# Reshaping a nanobody against a YhbY family RNA-binding protein

The target is a YhbY family RNA-binding protein from a Betaproteobacteria bacterium: MSAISPAERRALKARAQALDPVVLIGHDGLTAAVVAEIERALAAHELIKVRAGGMAREARALAMAEICERTGAAPVHSIGKVLLLWKENPQKREAERRRARALAAPIRSERPGSRSSSPPRGSAPRPGRRRTSR

The starting binder is a 121-residue nanobody: QVQLVESGGGLVQPGGSLRLSCAASGITLSRYSSGWYRQAPGKQRELVARSFTRGWTVYADSVKGRFTISRDNDKSTVYLQMNSLKPEDTAVYYCNIRDPKAKDLGEGESWGQGTQVTVSS

Structure prediction before any mutation:
Amino acid sequence: MSAISPAERRALKARAQALDPVVLIGHDGLTAAVVAEIERALAAHELIKVRAGGMAREARALAMAEICERTGAAPVHSIGKVLLLWKENPQKREAERRRARALAAPIRSERPGSRSSSPPRGSAPRPGRRRTSR
Amino acid sequence: QVQLVESGGGLVQPGGSLRLSCAASGITLSRYSSGWYRQAPGKQRELVARSFTRGWTVYADSVKGRFTISRDNDKSTVYLQMNSLKPEDTAVYYCNIRDPKAKDLGEGESWGQGTQVTVSS
């Protein structure tokens, strides 16, 4: 995501109010290890807070830009010593879409008799495009 | 291979202006972040301005409103327009580029040789 609209930014800021920071930038600053930790947090949560408590204002502005450059995240907001970052994770969205589709599917099993639903908590058949056609 | 050549430095009076250029060869400039740093005698090198590939810029507080970083991708050149110059801006100015895909912050980074800027009445 390269740029977010003002409406998207407002929505993300509202979502973020209850979040706690998940990454701390320590005295060593924005190291490769810290960047990797941020990447993992973005992949897991998409919207994260990073605390940059030991940095002066100029250093925090530079750190925000560097993080977004290296991770692909969008800078959402910076207030005090906390940086708010957003990065869409397509794999997570795809998994959510797949789950939503499964919940909407009719209960099968058009099976004889025991139309118990339990064949498996899943009858797989659809072929490899299962996920693809109907 | 990457080569960066700065130019445009010199002696200027307080309140004057200079435009620094950094000609970059061996790269597609639009794929790199680029910046200007300066080092005065006896001091550590410090950030002046940096332009990131995703479009934002960062300036040191001491130069905000007076300096502007820009680039011309067709000419493969990074610029620093310096207005309202002060004696404390006296330093060697270095051009820097960095590949944002490099694993470590120091990797994929290149520096020019520097150009002297002297602001003196």

The site centers on a target helix running from R57 to R70. The binder's CDR2 lies along it, with F52 against the target's L62, A65, E66 and E69, while CDR3 meets E66, E69 and R70. Positions are numbered sequentially along each chain, without an antibody numbering scheme.

Every structure and every effect on binding here is computed, and none has been measured. Each variant is built on and compared with the template, the best design up to that point.

## P to A at position 100, G to N at position 106

For this variant, we'd expect stronger binding than the starting design's, and it becomes the template.

Both substitutions are in CDR3. A100 rests against the target's E69 just as proline did, and position 106 has no steady target contact before or after. Small shifts in CDR2 bring R50 against the target's L62 and V58 against its A61, while W56 leaves its A65. The new residues may change how the loop settles, but their own contacts don't explain the gain.

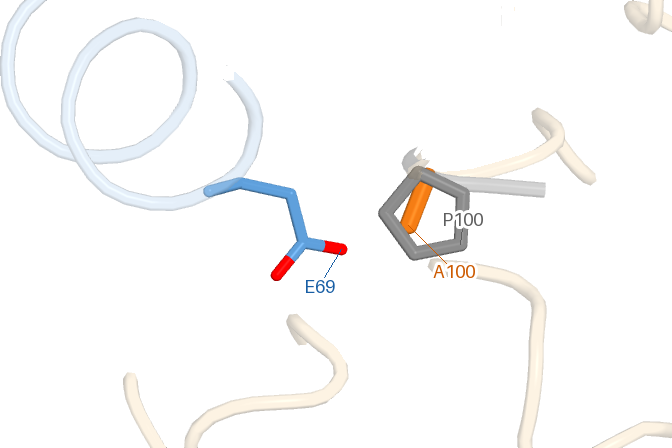
P to A at position 100 beside the target's E69, with the old side chain gray, the new one orange and target residues blue. Dashes in these pictures mark polar contacts in a single prediction; the text counts only contacts that most of the models share.

## R to M at position 54, V to I at position 58

The model predicts impaired binding for this CDR2 pair, so the template stays.

The binder's R54 hydrogen-bonds to the target backbone at C68, G72 and A73. Methionine has no side-chain donor and simply lies against the target's M1 and E69. The bulkier I58 keeps the target's A61 but trades L62 for A65, and the binder's R50 also loses L62. Either substitution could be responsible.

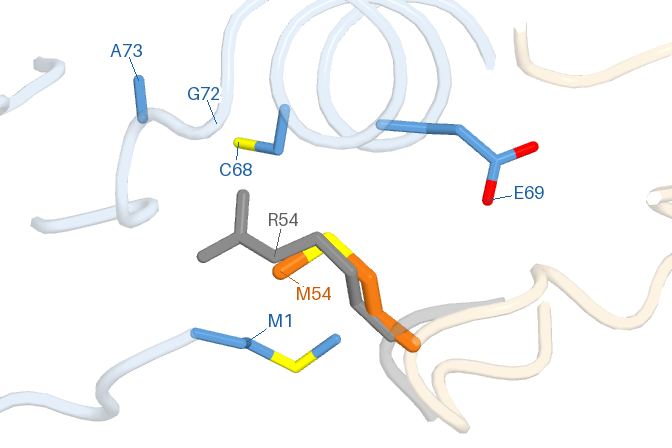
R to M at position 54, with the target's M1, C68, E69, G72 and A73.

## R to N at position 50, T to L at position 53, R to S at position 98, L to G at position 105

Following these substitutions, the complex is predicted to be far less stable, and they are dropped.

The model cannot place this binder reliably, so only the old contacts can guide us. In the template, R50 and R98 form salt bridges with the target's E66, T53 hydrogen-bonds to its E69, and L105 leans on its R70. Removing both positive charges and a hydroxyl plausibly leaves those glutamates short of partners.

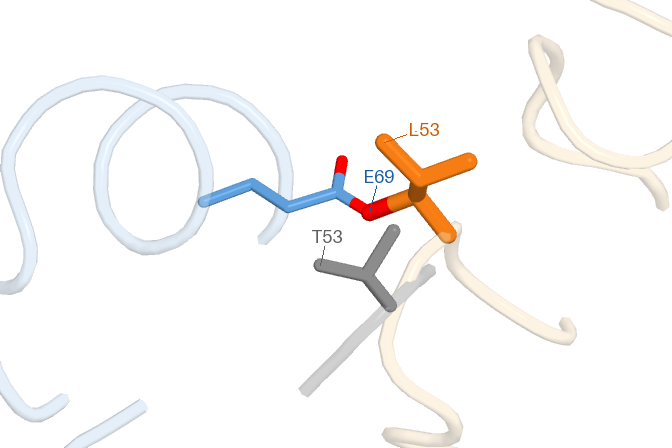
T to L at position 53, next to the target's E69.

## R to Q at position 50, A to Y at position 100

The expected effect on affinity is detrimental, and the template is unchanged.

Q50 still touches the target's L62, but a neutral amide cannot keep arginine's salt bridge to E66. Y100 spreads across the target's E66 and E69 and adds a backbone hydrogen bond to R70. The extra contact evidently isn't enough: the lost charge may outweigh it, or the ring may suit this spot poorly.

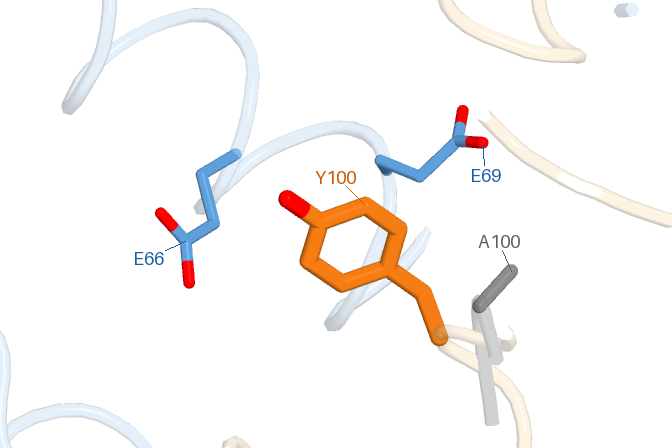
A to Y at position 100, with the target's E66 and E69.

## A to V at position 102, L to V at position 105

The model says this pair leaves the interface about as strong as before, so it isn't adopted.

V102 keeps alanine's backbone hydrogen bond to the target's R70. Where L105 touched only R70, V105 also meets the target's E66 and L30, pairing backbone to backbone with the latter. The binder's K103 now reaches A32 and V35 on a second target helix and forms a salt bridge with E39. The footprint widens with no clear predicted benefit.

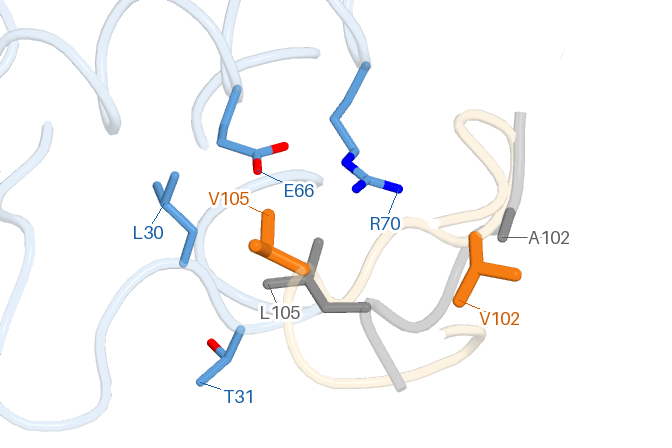
L to V at position 105 and A to V at position 102, with the target's L30, T31, E66 and R70.

## F to Y at position 52, R to H at position 54

Should the binder carry both substitutions, its predicted affinity will fall sharply. Neither is kept.

Tyrosine's hydroxyl adds a hydrogen bond to the target's E66, but the ring loses L62, as does the binder's R50. H54 touches the target's E69 and makes none of arginine's bonds to the target backbone. One possible reading is that nonpolar cover over L62 is worth more than the new polar contact, though the two substitutions can't be separated.

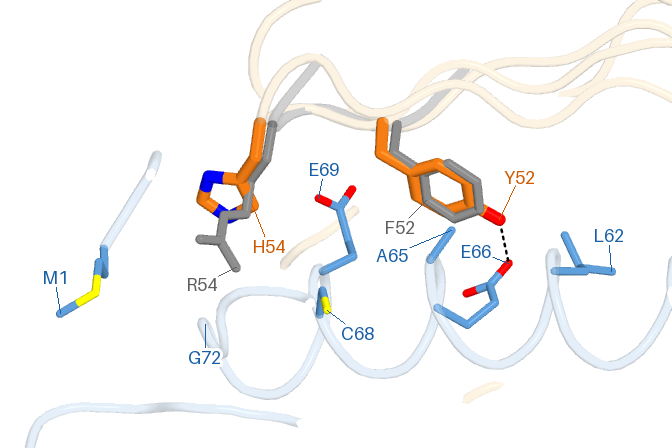
F to Y at position 52 and R to H at position 54, with the target's M1, L62, A65, E66, C68, E69 and G72.

## R to K at position 98, A to V at position 102, K to M at position 103, L to V at position 105

Here we'd expect binding to be stronger than the template's, and all four substitutions carry forward.

K98 keeps the salt bridge to the target's E66 without arginine's close approach to the like-charged R70. K103 only grazed the target, whereas M103 lies against its A32, V35 and E39. The valines repeat their earlier contacts, including V105's backbone pairing with the target's L30. The binder's D104 now settles against the target's T31 and A32, and N106 hydrogen-bonds to the backbone of its D28.

The valines alone made little difference, which points to K98, M103 or both, at least alongside them. Less charge repulsion and a nonpolar side chain over a nonpolar patch are both plausible reasons.

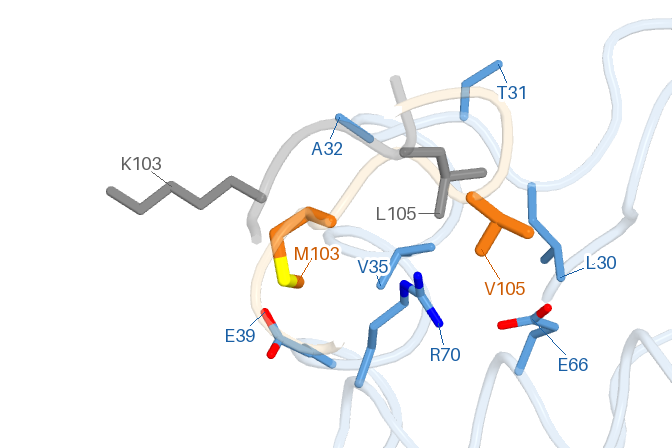
L to V at position 105 and K to M at position 103, with the target's L30, T31, A32, V35, E39, E66 and R70.

## V to P at position 58, D to E at position 104

The model predicts severely impaired binding, and the template stands.

V58 covered the target's A61 and L62, but proline, which also constrains the backbone, only skims L62. E104 keeps aspartate's charge with a longer reach, retaining the target's A32 and losing T31. Its neighbors suffer too: M103 leaves the target's A32, and V105 loses both E66 and the backbone bond to L30. Both CDRs appear to fit less well.

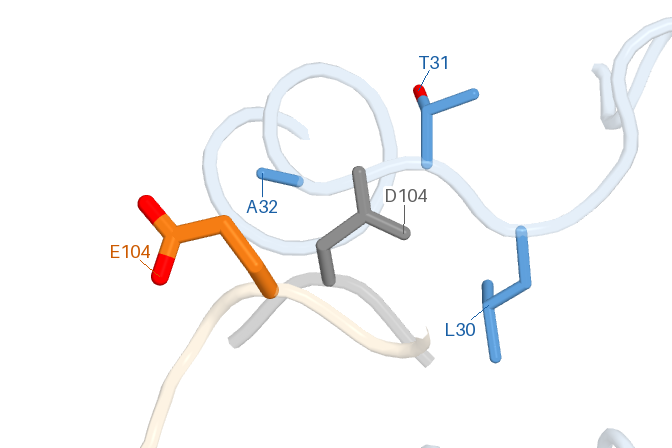
D to E at position 104, with the target's L30, T31 and A32.

## R to N at position 54, W to M at position 56

Following these substitutions, the modelled complex is more stable, and this variant becomes the template.

N54 gives up arginine's hydrogen bonds to the target backbone and rests against the target's E69. M56 touches the same target residues as tryptophan: A65, C68 and P75. The binder's R50 also loses its salt bridge to the target's E66.

The contacts alone don't explain the gain, though flexible methionine may fit that nonpolar patch more comfortably than a rigid ring. R54's bonds are evidently dispensable here, so their loss need not explain the earlier setbacks.

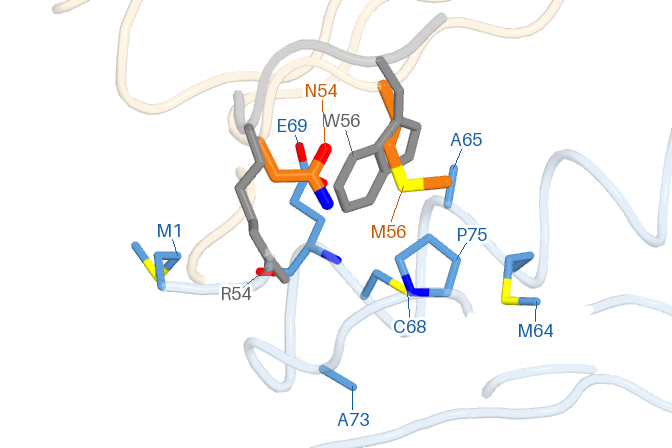
W to M at position 56 and R to N at position 54, with the target's M1, M64, A65, C68, E69, A73 and P75.

## V to I at position 102, V to P at position 105

Little effect on affinity is expected, and the valines stay.

I102 keeps the bond to the target's R70, which runs through the binder's backbone and so can survive a new side chain. Proline has no backbone NH, and P105 loses the pairing with the target's L30 along with the E66 contact. It still touches L30 and R70 and adds T31 and A32. That may offset the losses, including M103's contact with the target's V35 and N106's bond to its D28.

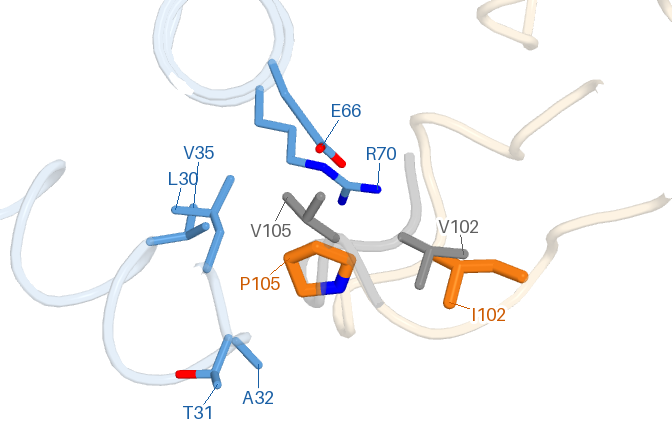
V to P at position 105 and V to I at position 102, with the target's L30, T31, A32, V35, E66 and R70.

## R to G at position 50, N to D at position 54, V to S at position 58, D to S at position 104

The model says this set greatly weakens the interface, so it is discarded.

No dependable binding geometry emerges. In the template, R50 and V58 cover the target's L62, and glycine and serine offer much less nonpolar surface. D54 would also put a negative charge beside the target's E69, while S104 shortens the residue that meets its T31 and A32. Any of these could contribute.

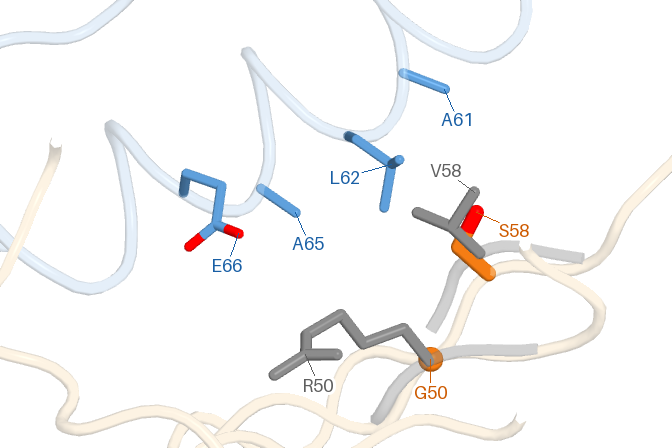
V to S at position 58 and R to G at position 50, laid onto the template's pose, with the target's A61, L62, A65 and E66.

## S to L at position 33, T to S at position 53

With this pair, predicted affinity falls steeply, and the template is retained.

In CDR1, L33 presses against the target's E69, which serine only brushed. S53 preserves threonine's hydrogen bonds to E69 but, lacking the methyl group, loses the close packing. The binder's N54 also leaves E69, M56 leaves the target's C68, and D99 loses its backbone bond to R70. Hydrogen bonds to E69 seem insufficient when the fit around it changes.

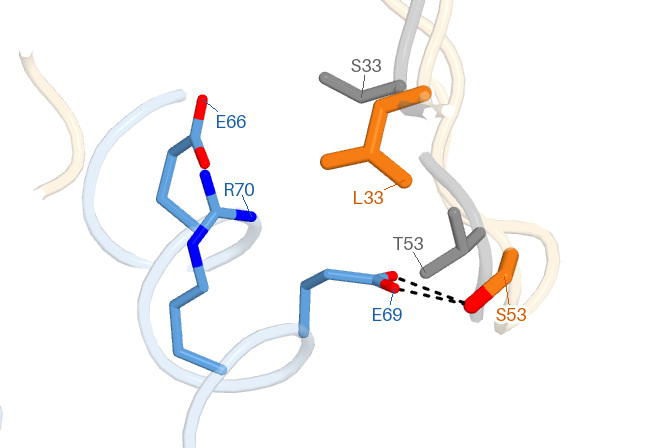
T to S at position 53 and S to L at position 33, with the target's E66, E69 and R70.

## T to K at position 53, A to W at position 100, M to T at position 103, D to S at position 104

We'd expect much weaker binding from this variant, and it goes no further.

Lysine looks like a natural partner for the target's E69, yet K53 forms no salt bridge and loses threonine's side-chain hydrogen bond. W100 shifts from the target's E69 to E66 and R70, while T103 and S104 lose steady contact altogether. The binder's K98 salt bridge disappears, as do the D99 and V102 backbone bonds to the target's R70. The large ring may be displacing CDR3 just as its neighbors lose their hold.

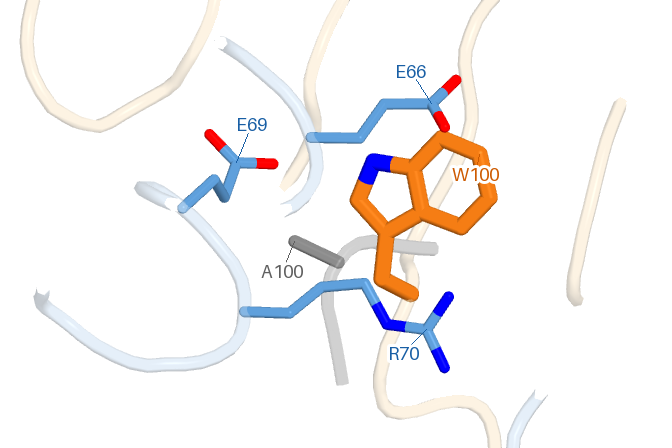
A to W at position 100, with the target's E66, E69 and R70.

## F to L at position 52, T to A at position 53, Y to F at position 59, D to G at position 104

The model predicts badly impaired binding, so none of these is adopted.

L52 keeps the target's A65, E66 and E69 but misses L62, as tyrosine did. A53 retains only the backbone bond to E69. F59 loses a faint contact with the target's E58, and G104 scarcely reaches the target. The binder's K98 also loses its salt bridge to the target's E66, so the cost is probably spread over several positions.

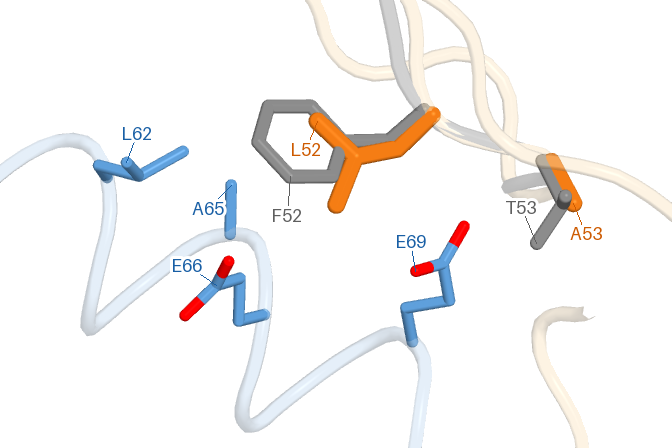
F to L at position 52 and T to A at position 53, with the target's L62, A65, E66 and E69.

## A to K at position 100, V to L at position 105

Following this pair, the complex is predicted to be less stable, and the template stays.

K100 touches the target's E69 without forming a salt bridge and adds a backbone bond to R70, while the binder's D99 loses its own. L105 keeps valine's packing partners and adds the target's T31, but drops the backbone pairing with L30. The proline variant lost that pairing with little predicted cost, so side-chain bulk at either position may be the better explanation.

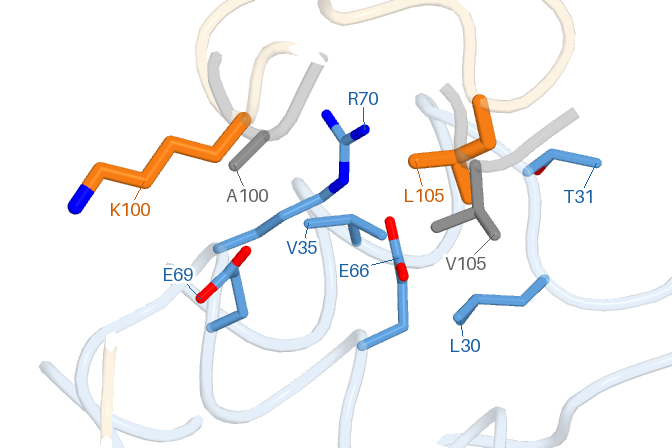
V to L at position 105 and A to K at position 100, with the target's L30, T31, V35, E66, E69 and R70.

## R to Y at position 50, F to Q at position 52, T to L at position 53, D to R at position 104

The expected effect on affinity is strongly detrimental, and the variant is set aside.

The model finds no convincing placement for this binder. Q52 puts a polar amide where a ring covered the target's L62 and A65, and L53 removes the hydroxyl that bonded to its E69. Y50 swaps a flexible charged chain for a ring, while R104 reverses the charge beside the target's T31 and A32. The blame can't be assigned to any one of them.

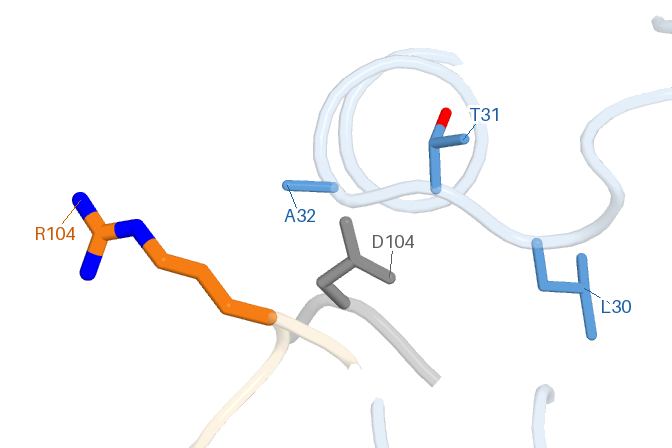
D to R at position 104, laid onto the template's pose, with the target's L30, T31 and A32.

## The best design

The best design is the template that gained N54 and M56: QVQLVESGGGLVQPGGSLRLSCAASGITLSRYSSGWYRQAPGKQRELVARSFTNGMTVYADSVKGRFTISRDNDKSTVYLQMNSLKPEDTAVYYCNIKDAKVMDVNEGESWGQGTQVTVSS

It also carries K98, A100, V102, M103, V105 and N106. Its predicted binding is far stronger than the starting design's, and its interface is modelled with confidence.

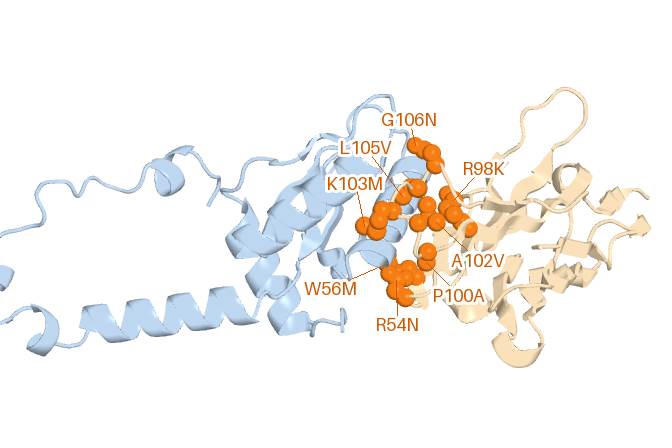
The whole final complex, with the target pale blue, the binder pale orange and side chains that differ from the start as orange spheres.

## What this target wants from a binder

Along the main target helix, the predictions favor the binder's original CDR2 core: F52 spanning L62 to E69, T53 supplying both a hydroxyl and a methyl at E69, and R50 and V58 covering L62. Every variant that altered one of these four fared worse, though always with other substitutions present. Nearby, they favor the pairing of a small neutral N54 with a flexible, nonpolar M56 over the target's A65, C68 and P75.

In CDR3, the predictions favor a positive K98 facing the target's E66 while staying clear of R70, a small residue at 100, and nonpolar M103 against the target's A32 and V35. D104 is worth keeping beside the target's T31 and A32, since every variant replacing it did far worse. Positions 102 and 105 look more forgiving, accepting valines or an isoleucine and proline pair.

They argue against uncovering the target's L62, disturbing the fit around its E69, or putting a large side chain at binder position 100. Extra contacts alone are a poor guide: what the predictions favor is a CDR3 that reaches the second helix while CDR2 stays seated on the first.